# Stepwise replacements in a nanobody against an Hsp20 family protein

The target was an Hsp20/alpha crystallin family protein from a Myxococcales bacterium.

Target sequence, possibly a single domain: MHDRDESVARLLRFRQSLEQLIEDVLPGPADSLAAGGPPAPLDVFLRPDEVEIHVELPGARARDLEVSALGQRLVIEGVRPGERAEAGSYLCLERPIGRFRRVVELPVVADTRRATGHLRDGVLVVRIPRIQDRRGTPRPVPIDETPPR

Starting nanobody, numbered sequentially along the chain: QVQLQESGGGLVQPGGSLRLSCAASGRTFEYYPMGWFRQAPGKGREFVASINPAGDSTDYTDSVKGRFTISRDNAKNTMYLQMNNLKPEDTATYYCARMSIIRTPPPEDGAKHWGQGTQVTVSS

Nothing was measured in a laboratory: every structure and outcome here was a computed prediction.

## Step 1: I102A/D109E/K112T

With I102A/D109E/K112T, predicted affinity fell sharply, leaving the starting design as the incumbent. In the binder's CDR3 loop, Ile102 had nestled against target Leu65, Val67, Gly117 and Leu124, Asp109 had grazed target Arg63, and Lys112 had hydrogen-bonded to the backbone of target Arg63 and Leu65. The variant could not be placed reliably, so lost hydrophobic packing and hydrogen bonding were only plausible causes.

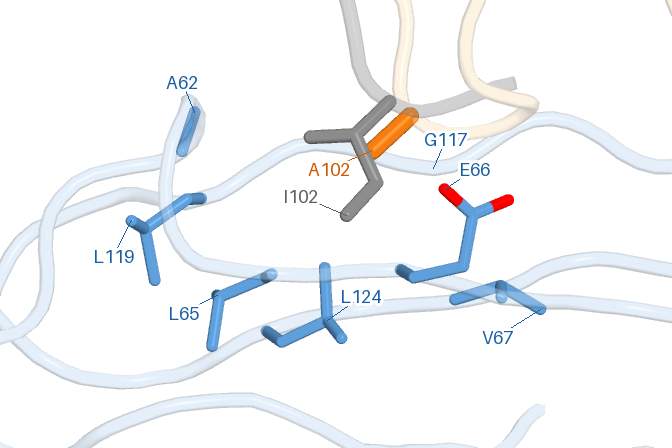
I102A is overlaid on the earlier pose, with the old side chain gray, the new one orange, and target residues including Leu65, Val67 and Leu124 blue. Here and below, any dashes link polar atoms that lie close in one sampled model; the description keeps to bonds found in a majority of the models.

## Step 2: R103K/P106N/G110S

R103K/P106N/G110S, all in CDR3, outperformed the start in silico and became the incumbent. Lys103 kept arginine's backbone hydrogen bond to target Gly117 and its contact with His118, lost the His118 hydrogen bond, and gained contact with Thr116. Binder positions 106 and 110 had no lasting target contact before or after. No single replacement could be credited.

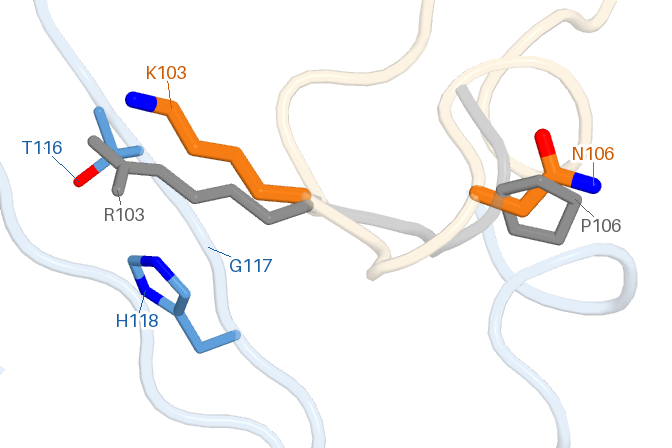
R103K and P106N appear with target Thr116, Gly117 and His118.

## Step 3: N52S/R98N/I102W

N52S/R98N/I102W was far less likely to bind, by the model, and was dropped. Asn52 in CDR2 had only brushed target Arg113 and Arg114. Neutral Asn98 could not keep the CDR3 salt bridge to target Glu66, and tryptophan may have been too bulky for Ile102's site. No dependable structure emerged to test either idea.

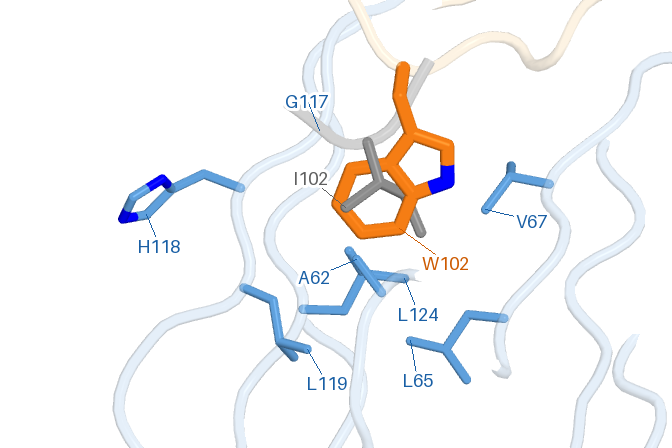
I102W is shown with target Leu65, Val67 and Leu124.

## Step 4: A54Q/I101T

A54Q/I101T underperformed heavily in silico, so the incumbent stayed. Binder Ala54 had rested against target Arg113 and Arg114. Binder Ile101 had covered target Val67, Ala115 and Thr116 while sharing a backbone hydrogen bond with Gly117. The variant's placement was uncertain, but glutamine might have crowded CDR2, and polar threonine offered less hydrophobic surface.

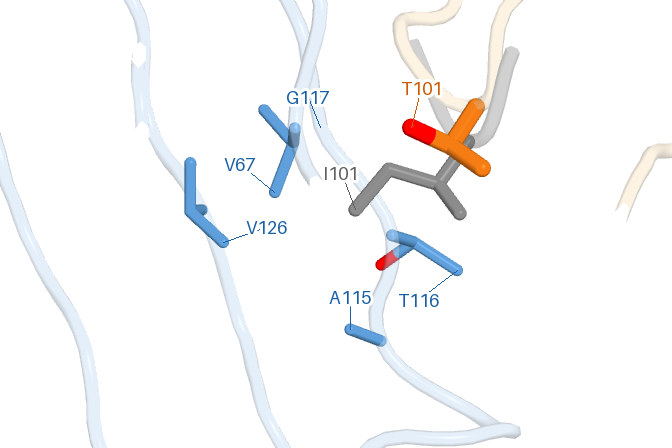
I101T is drawn with target Val67, Ala115, Thr116 and Gly117.

## Step 5: K103S/D109Y/A111G

Predicted affinity fell steeply for K103S/D109Y/A111G, which was discarded. In the incumbent's CDR3, Lys103 lay along target Thr116 and His118, Asp109 formed a salt bridge with target Arg63, and Ala111 had no regular partner. A shorter side chain, a lost charge or a floppier loop could each have mattered, but no trustworthy complex was predicted.

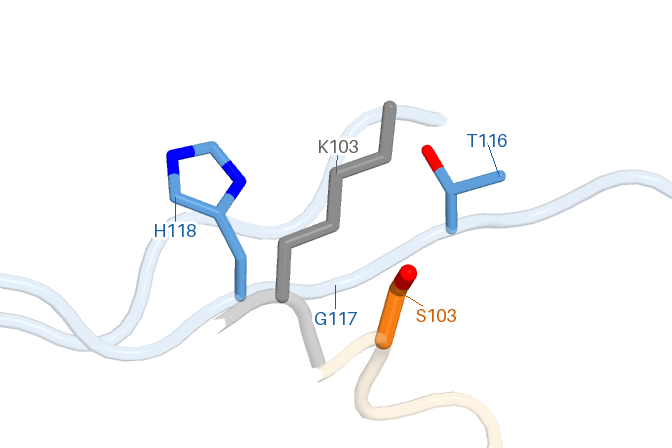
K103S appears with target Thr116, Gly117 and His118.

## Step 6: P53A/A54G/D109Y

P53A/A54G/D109Y underperformed the incumbent by a wide margin in silico. In CDR2, Ala53 kept proline's contact with target Arg113, but Gly54, lacking alanine's methyl group, lost most of its packing. Binder Tyr109 leaned on target Arg63 without the salt bridge. These losses apparently outweighed new contacts from binder Ser100 and Ile101 to the target strand carrying Glu66 and Val67.

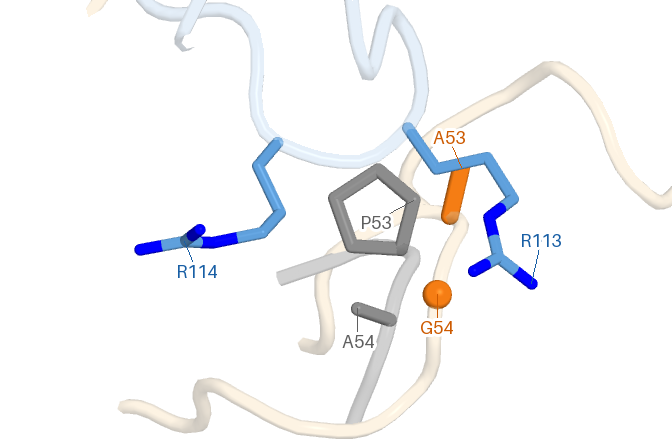
A54G and P53A are shown with target Arg113 and Arg114.

## Step 7: P53A/A54G/I102V

P53A/A54G/I102V was less likely to bind, by the model, and was not kept. Binder Ala53 still touched target Arg113, while Gly54 traded its packing for a backbone hydrogen bond to that residue. The shorter Val102 reached target Ala62 and Leu124 but no longer Leu65 or Val67. Thinner packing in either loop could have explained the decline.

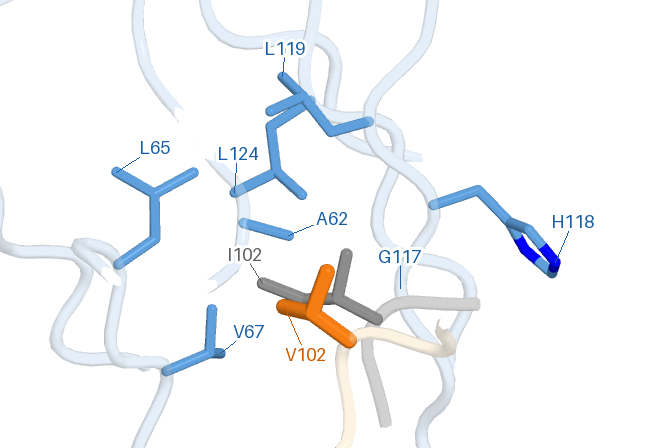
I102V is drawn with target Ala62, Leu65, Val67 and Leu124.

## Step 8: R98Y/I102S/K103R

R98Y/I102S/K103R caused a large fall in predicted affinity, and the incumbent held. Tyr98 removed the charge that had paired with target Glu66, and Ser102 removed most of the hydrocarbon facing target Leu65, Val67 and Leu124. These seemed likelier causes than Arg103, which the starting binder had carried, although the new contacts could not be determined.

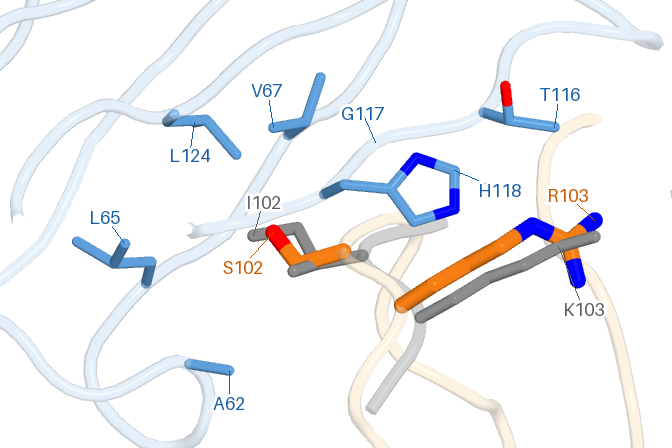
I102S and K103R are overlaid on the earlier pose, with target Leu65, Val67, Thr116 and His118.

## Step 9: P53A/I102T

Predicted affinity rose with P53A/I102T, making it the incumbent. Binder Ala53 stayed against target Arg113, while Thr102 left target Leu65, Val67 and Leu124 for His118. Elsewhere, binder Tyr31 gained contact with target Leu70, and binder Ser100 met target Glu66 and hydrogen-bonded to the Val67 backbone. Those additions may have compensated for the lost hydrophobic contacts, though neither replacement was tested alone.

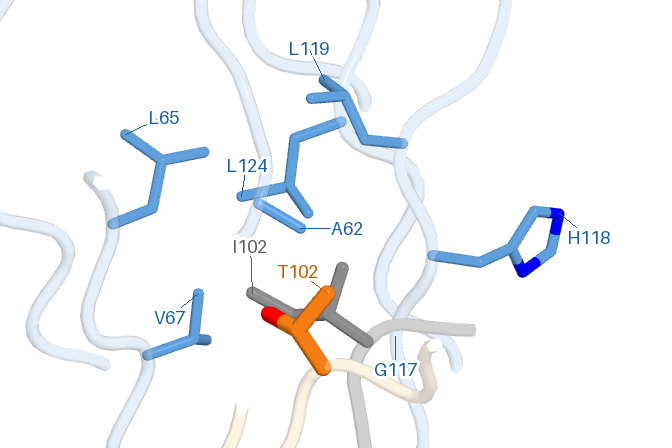
I102T appears with target Leu65, Val67, His118 and Leu124.

## Step 10: A53M/T102I/D109E

The model rated A53M/T102I/D109E much less likely to bind than the incumbent. Binder Met53 still touched target Arg113, and Ile102 regained target Leu65, Val67 and Leu124 while keeping His118. However, Glu109 only skimmed target Arg63, where aspartate had packed, and binder Ser100 and Ile101 lost their hydrogen bonds to target Val67. Ser100 also left target Glu66. The contacts did not clearly account for so large a drop.

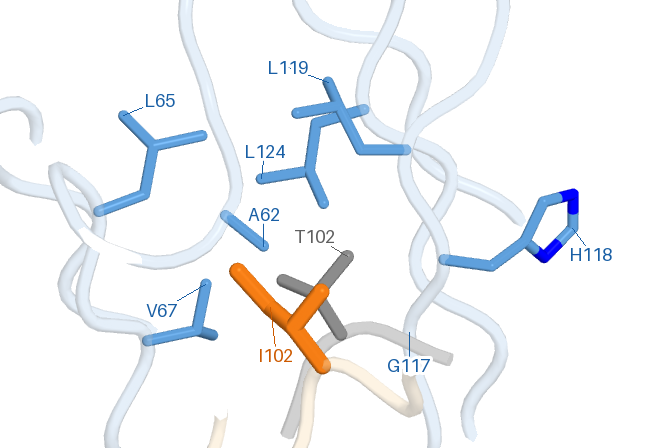
T102I is shown with target Leu65, Val67, His118 and Leu124.

## Step 11: Y31R/Y32L/T102S

Y31R/Y32L/T102S underperformed severely in silico and was set aside. In CDR1, Arg31 made only glancing contact around target Leu70, while Leu32 remained on target Ser68. In CDR3, Ser102 shifted from target His118 to Gly117, and Thr104 picked up target Ala62. Losing two aromatic rings or threonine's methyl group may have loosened the fit.

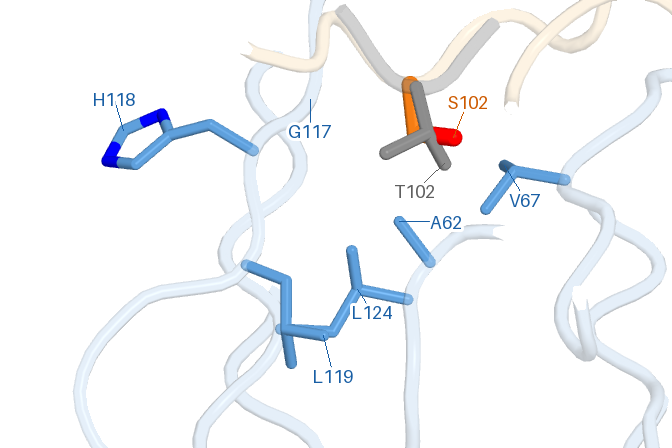
T102S is drawn with target Ala62, Gly117 and His118.

## Step 12: A54G/K103I/D109Y

For A54G/K103I/D109Y, predicted affinity fell far below the incumbent's. Binder Ala54 had contacted target Arg113 and Arg114, Lys103 had engaged target Thr116 and Gly117, and Asp109 had rested on target Arg63. No reliable arrangement was found for the variant. A54G and D109Y had both appeared in earlier losses, which cast suspicion on them without clearing the branched, uncharged Ile103.

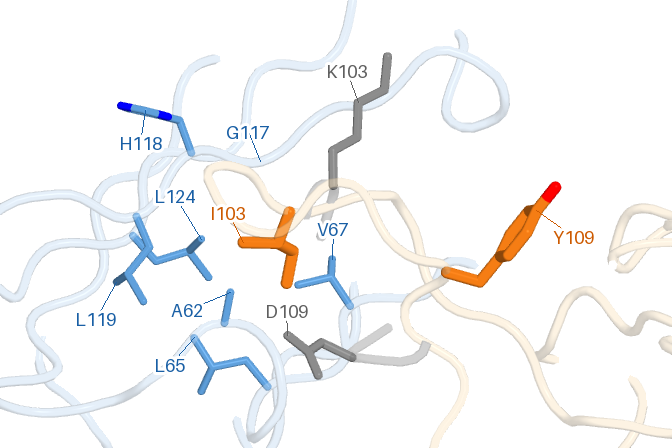
K103I and D109Y appear with target Ala62, Gly117 and His118.

## Step 13: Y31S/Y32F/T102I

Y31S/Y32F/T102I outperformed the incumbent in silico and took its place. Binder Ser31 gave up target Leu70, while Phe32 kept a ring against target Ser68. Ile102 exchanged target His118 for Ala62, Leu65, Val67 and Leu124, a nonpolar patch suited to its hydrocarbon side chain.

The binder lost the same Ser100 and Ile101 contacts as in step 10, which also included T102I. The opposite outcomes therefore pointed to the accompanying replacements.

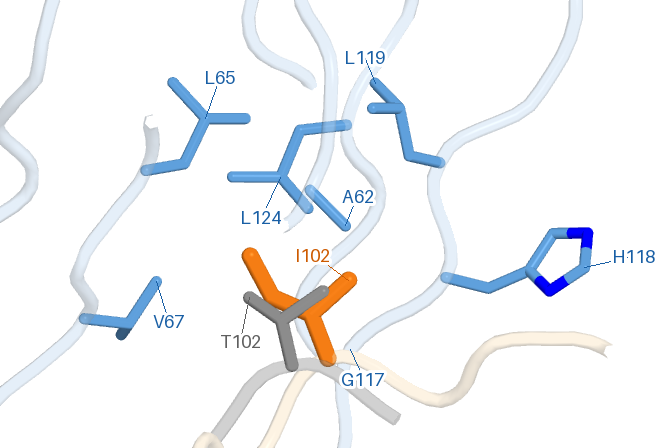
T102I is shown with target Ala62, Leu65, Val67 and Leu124.

## Step 14: N52W/T104R/D109R

N52W/T104R/D109R made binding far less likely, by the model, and was rejected. All three binder positions had made only faint contact: Asn52 with target Arg113 and Arg114, Thr104 with target Ala62, and Asp109 with target Ala62 and Arg63. Added bulk, or positive charge near Arg63, might have interfered, but the predicted complex was too uncertain to tell.

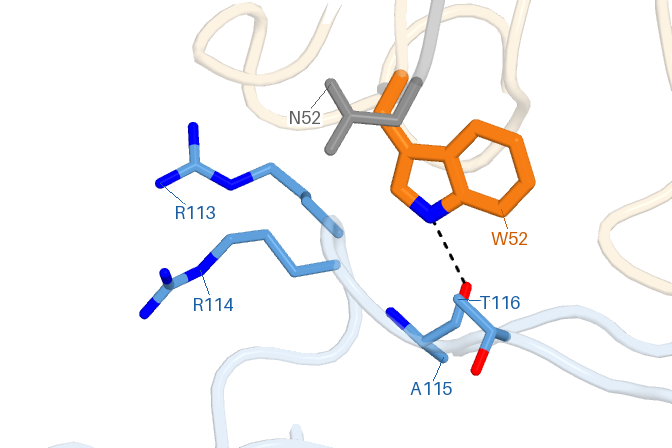
N52W is drawn with target Arg113, Arg114, Ala115 and Thr116.

## Step 15: A54V/R98G

Predicted affinity fell greatly with A54V/R98G, and the incumbent remained. Binder Val54 still lay against target Arg113 and Arg114 but lost the backbone hydrogen bond, and Gly98 abolished the salt bridge to target Glu66. Binder Phe32 and Ala53 also lost their packing, although Ile102 added target Gly117 and His118. The missing salt bridge was a plausible cause, consistent with steps 3 and 8.

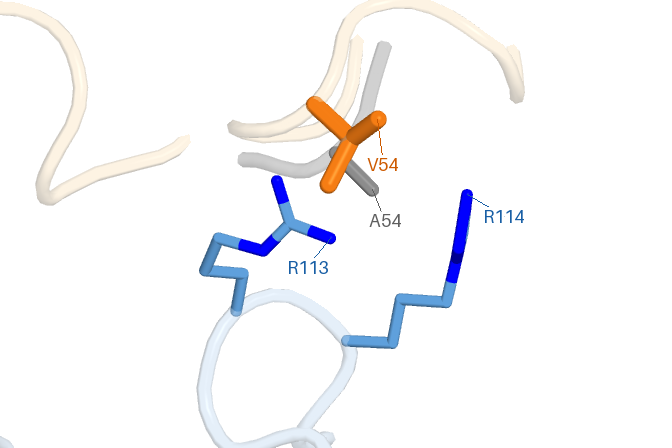
A54V appears with target Arg113 and Arg114.

## The final design

The best design came from step 13 and far outperformed the start in silico, with a confidently predicted interface. It carried Y31S/Y32F/P53A/R103K/P106N/G110S, position 102 having returned to isoleucine.

Final sequence: QVQLQESGGGLVQPGGSLRLSCAASGRTFESFPMGWFRQAPGKGREFVASINAAGDSTDYTDSVKGRFTISRDNAKNTMYLQMNNLKPEDTATYYCARMSIIKTPNPEDSAKHWGQGTQVTVSS

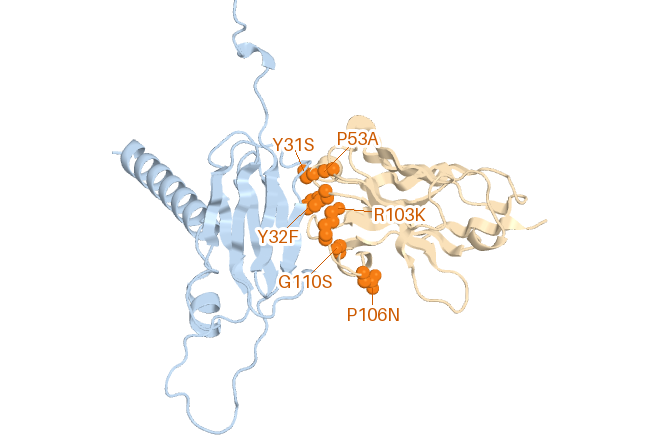
The whole complex shows the target in pale blue, the binder in pale orange, and side chains differing from the start as orange spheres.

## What this target wants from a binder

The predictions favored a CDR3 that covered the target's nonpolar strand residues. Binder Ile101 lay over target Val67, Ala115 and Thr116, and Ile102 over target Ala62, Leu65, Val67 and Leu124. Binder Ile101 and Lys103 both made backbone hydrogen bonds to target Gly117. Position 102 seemed to suit a medium-sized, branched side chain: isoleucine, or threonine with rearranged contacts, although the valine variant lost ground.

Around this core, the predictions favored complementary charges, pairing binder Arg98, Asp56 and Glu30 with target Glu66, Arg114 and Arg113, respectively. Binder Lys112 hydrogen-bonded to the target backbone at Ala62, Arg63 and Leu65. Small alanines at binder positions 53 and 54 fitted against target Arg113, and an aromatic ring at 32 met target Ser68.

The predictions argued against replacing binder Arg98, Ala54 or Asp109, and against alanine, serine or tryptophan at 102. Since every step combined replacements, these preferences remained inferences from recurring patterns.